Target, a DUF1488 domain-containing protein from Nitrobacteraceae: MALTDAGFTDYDIDRSVVLFTMMDDTTSVPCAISTDAMDQIEGVKRTSASQREQQFLRLRDKIGERASQKFIAVELEGKPPGIILRAIDFRG

Starting nanobody (VHH), numbered sequentially along its chain: QVQLVESGGGLVQPGGSLRLSCAASRSVSGLYLIGWYRQAPGKERESVASHIRGYGTKYADSVKGRFTISRDNAKNTVYLQMNSLKPEDTAVYYCTTGYPGEPGFSWGQGTQVTVSS

The predicted pose of the binder on its target:
Amino acid sequence: MALTDAGFTDYDIDRSVVLFTMMDDTTSVPCAISTDAMDQIEGVKRTSASQREQQFLRLRDKIGERASQKFIAVELEGKPPGIILRAIDFRG
Amino acid sequence: QVQLVESGGGLVQPGGSLRLSCAASRSVSGLYLIGWYRQAPGKERESVASHIRGYGTKYADSVKGRFTISRDNAKNTVYLQMNSLKPEDTAVYYCTTGYPGEPGFSWGQGTQVTVSS
């Protein structure tokens, strides 16, 4: 896996994303995953705001693998440029 | 923090060529990431050409053999040479850069390329 160390940064409730970083040696790549994507991975309909960090930690290997794949494919988006994971990134 | 200014866009006939420039406020010789992206009206932004240190250079299938990414370290500038242009290459083109050991990547402001039918 090209990127490592999926590290929780924050839960942005207004945008419904968890912010995290991935590392390539000393270079950090800014990343986000939608709360809908995390709920879809776990097969749940709702997760409380207070549980979002622990949810991310349970899923961090799967989240990190997908973020690394999108980074190698150079699928940068957002401001600043980074990796954004949505429910579709984990389908099929 | 880096400032990126794209230039070199314009109106060109199909089959023509353009070279886009991305002038950086810092050295470009040690970049971790160099990328060119484009966004056509009503479409998602897509990667066109990129180089990531350790992972090589990648081109979108739609531009392979026609576009080439390069840099001029003396001028702190990254280039995208675009040959055999087609109407479907019409878009705003953005450069992006990232430096090793530094947080965050940057977009430029974009330059318009229009290939008339």

The site on the target spans strand residues D24 and T27 to P30, helix residues F71 and I72, and loop residues including A2, T26, V74, L76, G78 and P81. The nanobody meets it with all three CDRs and framework residues Y37, S47 and W107. Every structure and outcome here is computed, so even a plausible effect on binding has not been measured. All edits are to the nanobody, and each trial is compared with the baseline, the best design so far.

## Trial 1: G101N

G101 in CDR3 only grazes the target's T26 and T27. Replacing it with asparagine is predicted to stabilize the complex, and the edit enters the baseline. N101 hydrogen-bonds to T26. That may help, as may having a less flexible residue than glycine in the loop.

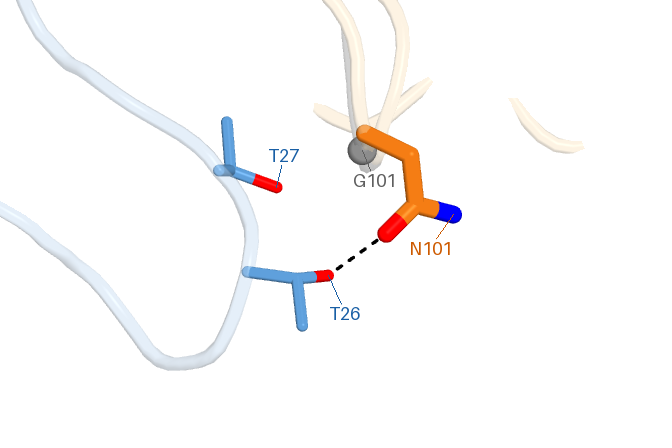
G101N beside target T26 and T27, with the old side chain gray, the new one orange and target residues blue. Throughout, dashed lines are the polar contacts of just the one model drawn; only those that persist from model to model count as bonds in the text.

## Trial 2: G104V + S106N

In CDR3, G104 brushes the target's S28 and P30, and S106 its P81. Computed binding drops sharply, and the variant has no reliable pose. Valine may crowd the target or forbid a bend that glycine allows, but the two edits cannot be judged separately.

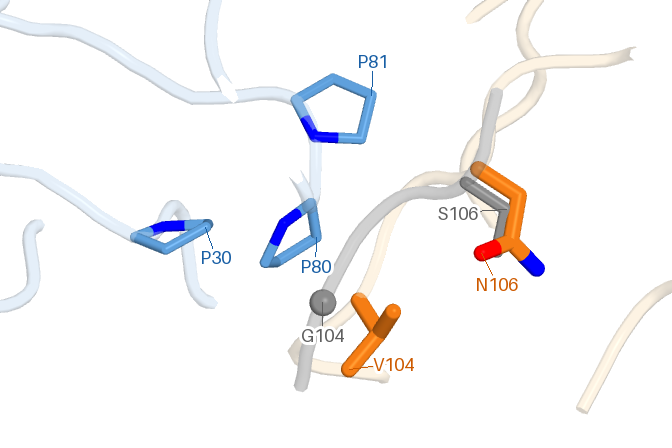
G104V + S106N with target P30, P80 and P81.

## Trial 3: Y55P + S106L

Y55 in CDR2 hydrogen-bonds to the backbone of target A2 and lies against A2, D24 and I72, while S106 just reaches P81. The pair is predicted to destabilize the complex greatly, leaving its arrangement uncertain. Proline cannot donate a hydrogen bond and restricts the backbone, although L106 may contribute too.

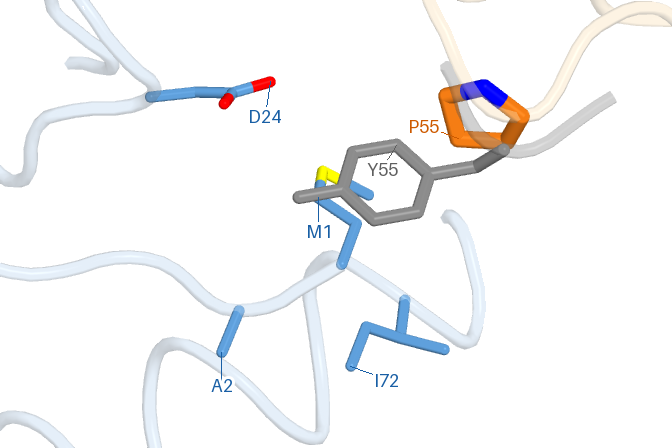
Y55P with target A2, D24 and I72.

## Trial 4: T96N

T96, at the base of CDR3, makes slight contact with target P81. With asparagine here, computed binding goes far down and no dependable pose emerges. A polar amide probably suits the nonpolar surroundings less well than threonine, which offers a methyl group.

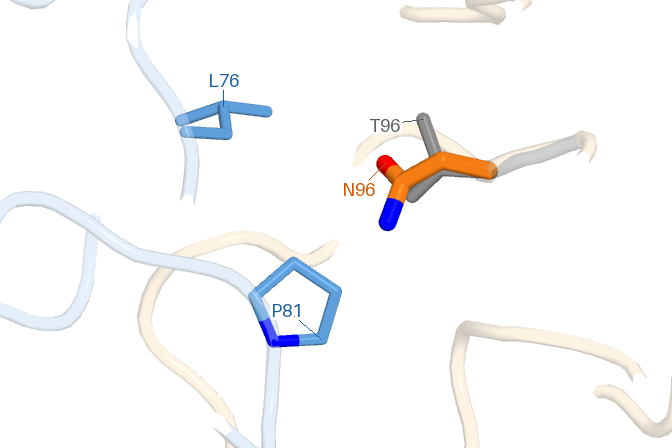
T96N laid onto the baseline pose, near target L76 and P81.

## Trial 5: T96G

This edit removes the threonine side chain that skims target P81. The prediction is a strongly destabilized complex, with the nanobody's placement in doubt. So light a contact hardly explains this. Threonine's branched side chain may also brace the strand leading into CDR3.

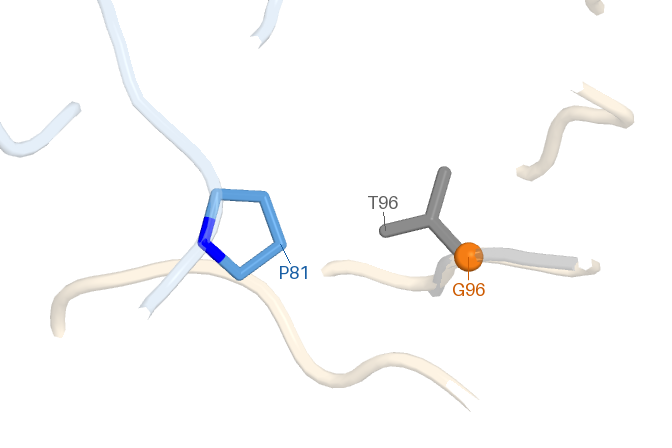
T96G laid onto the baseline pose, near target P81.

## Trial 6: K58I + E102D

K58 in CDR2 hydrogen-bonds to the backbone of target I72, and E102 in CDR3 grazes S28. Computed binding goes up, and both edits are carried forward.

I58 rests lightly on the target's I72 and V74, D102 has no lasting contact, and the nanobody's L33 now meets F71 and L76. A nonpolar residue may suit this hydrophobic patch well enough to offset the lost hydrogen bond, but neither edit is tested alone.

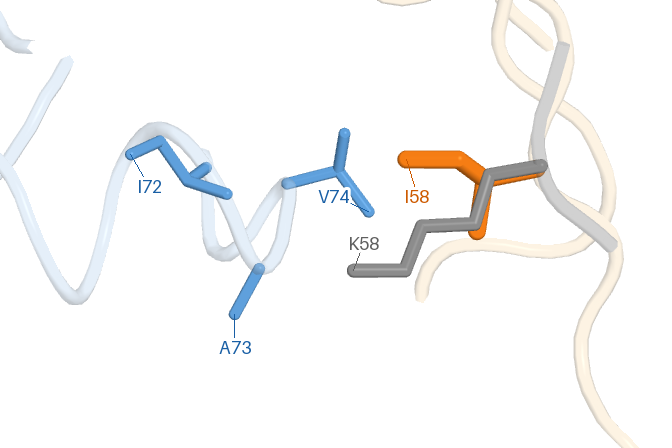
K58I with target I72, A73 and V74.

## Trial 7: Y32V + Y55S

Y32 in CDR1 hydrogen-bonds to target D24 and presses against D24, T27 and F71. Y55 bonds to the backbone of A2 and touches I72. Shrinking both is predicted to destabilize the complex severely, and no trustworthy pose remains. The shorter side chains probably cannot reach these partners, though either loss could dominate.

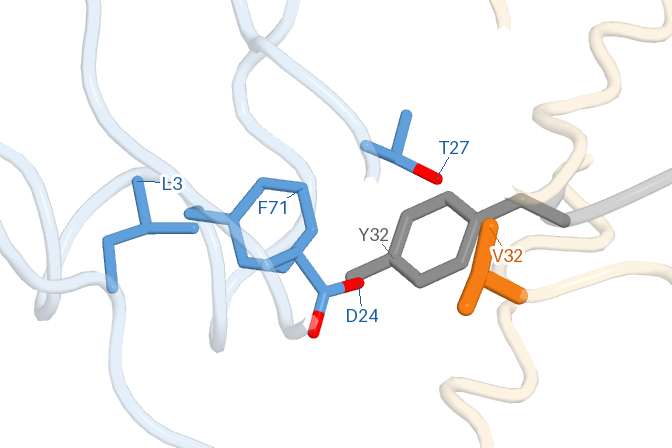
Y32V with target D24, T27 and F71.

## Trial 8: Y55R + T96I

Y55 contacts the target's A2 backbone and I72, and in this baseline T96 sits against P81. Together the edits are predicted to stabilize the complex, so both join the baseline.

R55 keeps the bond to A2, packs against that residue and adds a salt bridge with target D24. I96 covers L76 as well as P81, while the nanobody's L33 loses its contacts with F71 and L76. Both changes make chemical sense: a positive charge meets an acid, and a branched hydrocarbon meets a nonpolar surface. Their separate shares are unknown.

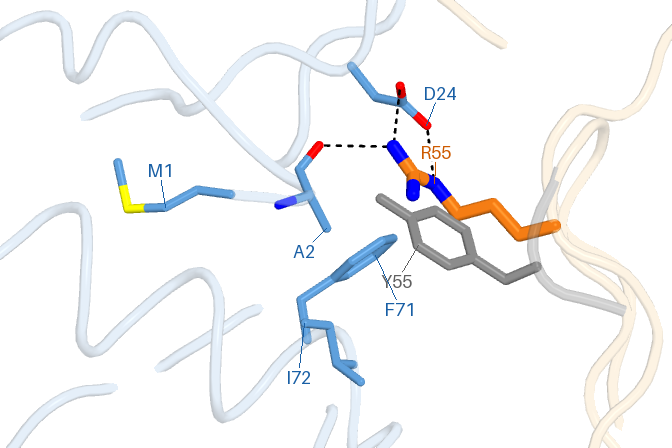
Y55R with target A2, D24, F71 and I72.

## Trial 9: S50G + P100T

S50 in CDR2 rests on target V74. P100 in CDR3 lies against T27 and forms a backbone-to-backbone hydrogen bond with S28. Computed binding falls steeply.

G50 now only grazes V74, T100 only brushes T26 and T27, and the S28 bond is gone. The nanobody's R55 shifts from target A2 to M1, and its Y37 and S47 gain bonds to the target backbone, apparently without making up the loss. Proline may hold CDR3 in shape for pairing with the strand, but the thinner packing at V74 could also matter.

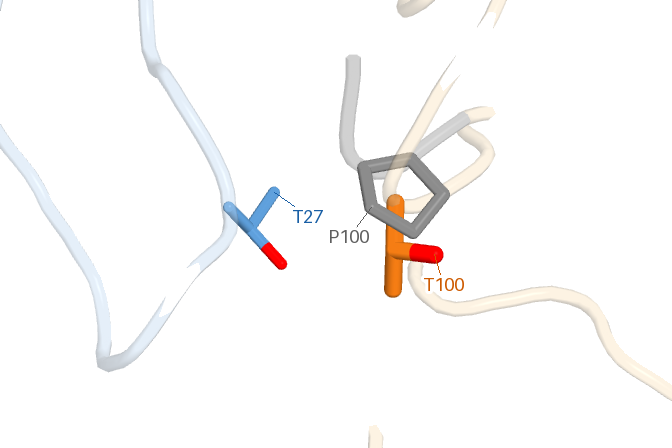
P100T with target T27.

## Trial 10: Y32F + R55P

Y32 hydrogen-bonds to target D24 and contacts T27 and F71, while R55 engages both D24 and A2. A large destabilization is predicted, with no credible pose. Phenylalanine lacks the hydroxyl and proline lacks the charge, so D24 presumably loses both polar partners. Proline may also distort CDR2, so the hydroxyl's own value remains unclear.

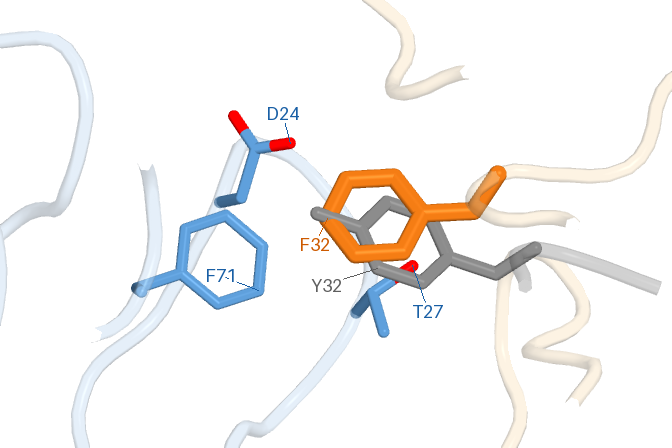
Y32F with target D24, T27 and F71.

## Trial 11: N101G + D102E

In this baseline N101 only skims target T26 and S28, and D102 has no steady partner. Restoring both starting residues sends computed binding far down.

G101 makes a backbone hydrogen bond to T27, E102 brushes S28, and the nanobody's F105 gains contacts with F71 and L76. However, its P100 loses both the T27 packing and the S28 bond. The edits seem to act through loop shape, disturbing a neighbor that is itself unchanged.

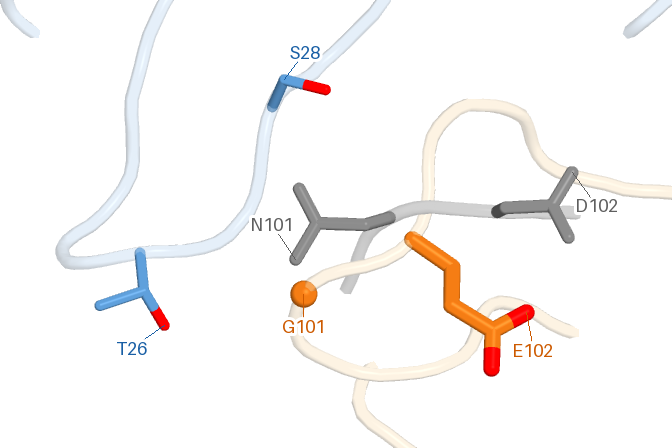
N101G + D102E with target T26 and S28.

## Trial 12: I96F + N101Y

I96 fits against target L76 and P81, and N101 lightly touches T26 and S28. Two aromatic replacements are predicted to destabilize the complex heavily, and the pose becomes unreliable. Either ring could be too bulky for its position.

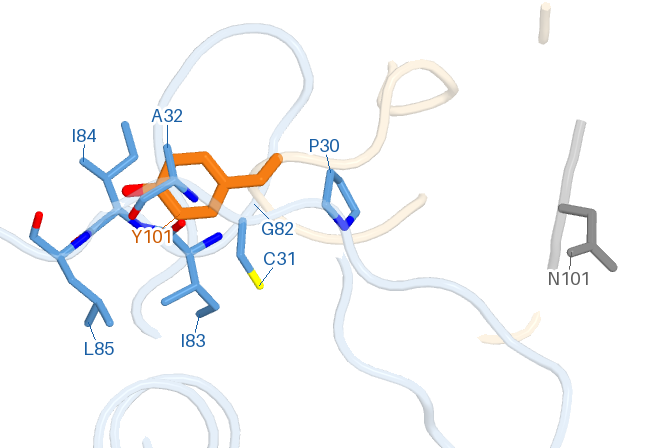
N101Y laid onto the baseline pose, with target P30 to A32 and G82 to L85.

## Trial 13: R55Y + I96Y

R55 bonds to target A2 and D24, and I96 covers L76 and P81. Computed binding goes down by a wide margin, without a convincing pose. Tyrosine at 55 gives up the salt bridge but was compatible with earlier baselines. Suspicion therefore falls more on Y96, whose ring may not fit where isoleucine does.

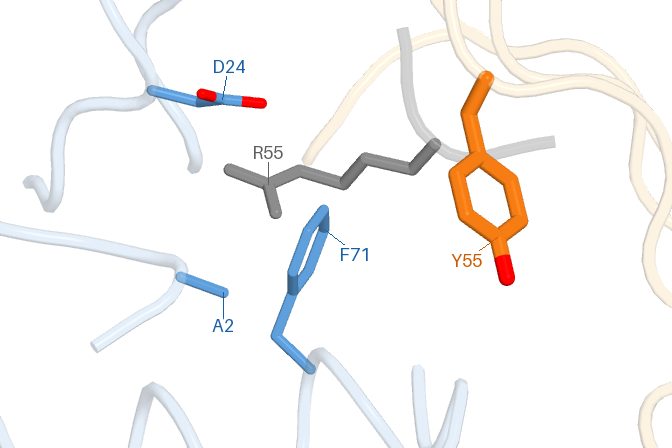
R55Y laid onto the baseline pose, with target A2, D24 and F71.

## Trial 14: I96R + N101S

I96 contacts the target's nonpolar L76 and P81, while N101 sits at the edge of T26 and S28. The complex is predicted to be much less stable, and its geometry is unresolved. A long, charged arginine against that nonpolar surface is the likelier cause, though this trial cannot isolate it.

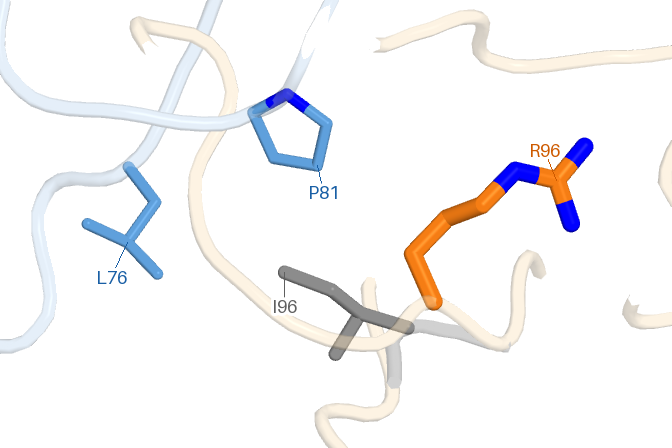
I96R laid onto the baseline pose, near target L76 and P81.

## Trial 15: R53L + N101S

R53 in CDR2 grazes target T27, and N101 grazes T26 and S28. Computed binding is essentially unchanged, and the baseline stays. Neither new residue holds a steady contact. The nanobody's F105 picks up L76 while its P100 slips off T27. Serine thus appears tolerable at 101, which strengthens the case against R96 in trial 14.

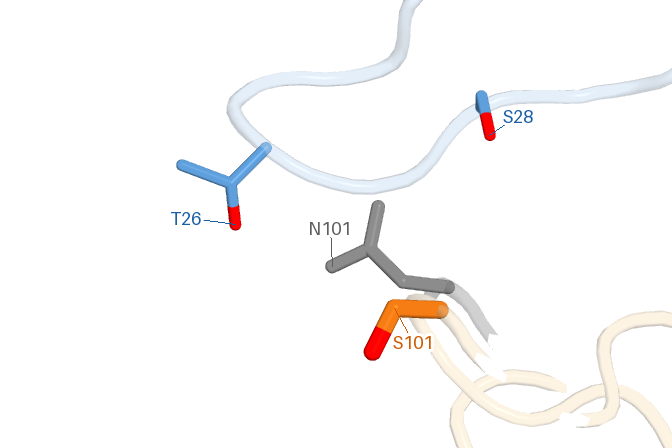
N101S with target T26 and S28.

## Trial 16: N101I

Isoleucine replaces the asparagine that brushes target T26 and S28. Predicted stability holds about level, so N101 is retained. I101 just reaches T26, and the nanobody's F105 again gains L76. Since isoleucine's side chain cannot hydrogen-bond, the benefit in trial 1 may owe more to replacing glycine than to the bond with T26.

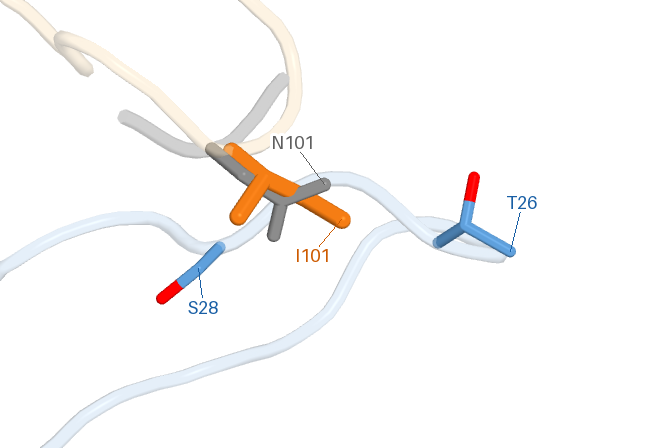
N101I with target T26 and S28.

## Trial 17: Y32H

Y32 hydrogen-bonds to target D24 and nestles against D24, T27 and F71. Histidine leaves computed binding about where it was, and the baseline keeps tyrosine. H32 bonds to both D24 and T27 but loses F71. The nanobody's F105 now contacts F71 and T27, and its I52 reaches V74. A smaller polar ring seems sufficient, perhaps because neighbors take over some packing.

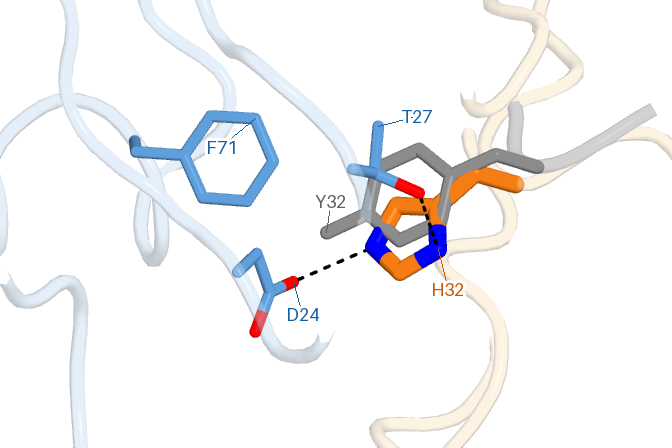
Y32H with target D24, T27 and F71.

## The resulting design

The best design is the baseline set in trial 8, carrying Y55R + K58I + T96I + G101N + E102D. It is predicted to bind far better than the starting nanobody, and its interface is modelled with confidence.

Its sequence: QVQLVESGGGLVQPGGSLRLSCAASRSVSGLYLIGWYRQAPGKERESVASHIRGRGTIYADSVKGRFTISRDNAKNTVYLQMNSLKPEDTAVYYCITGYPNDPGFSWGQGTQVTVSS

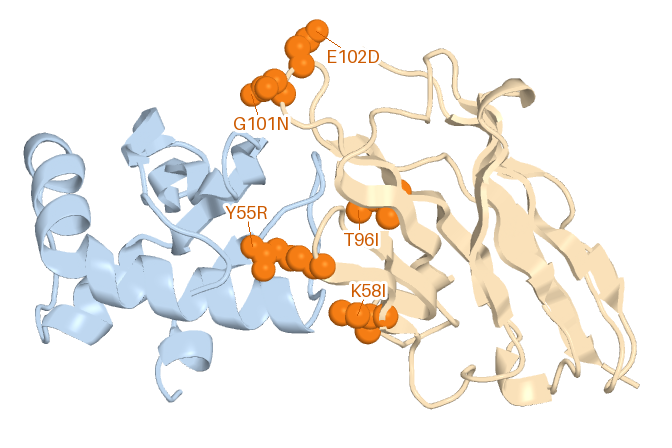
The whole final complex, with the target pale blue, the nanobody pale orange and side chains that differ from the start as orange spheres.

## What this target wants

The predictions favor polar partners for the target's D24. At nanobody position 32, a hydrogen-bonding ring serves, either tyrosine or histidine. At 55, arginine reaches both D24 and the A2 backbone.

The target's nonpolar surface is covered by nanobody I52 at F71, by S47, S50 and I58 at V74, and by Y37 and I96 at L76. Its P81 meets I96, F105 and W107, and F105 also covers V29 and P30. Y37 and W107 add hydrogen bonds to the backbone of target V74 and G78. Position 96 looks especially selective and favors a medium, branched, nonpolar side chain. Asparagine and glycine each fare badly there, as do the paired edits that introduce a ring or a charge.

In CDR3, the predictions favor keeping P100 paired with the backbone of target S28, and they accept asparagine, serine or isoleucine at 101. They argue against glycine at 101 and, less surely because the edits came in pairs, against proline at 55, shrinking 32 and 55 together, or adding bulk at 104 and 106.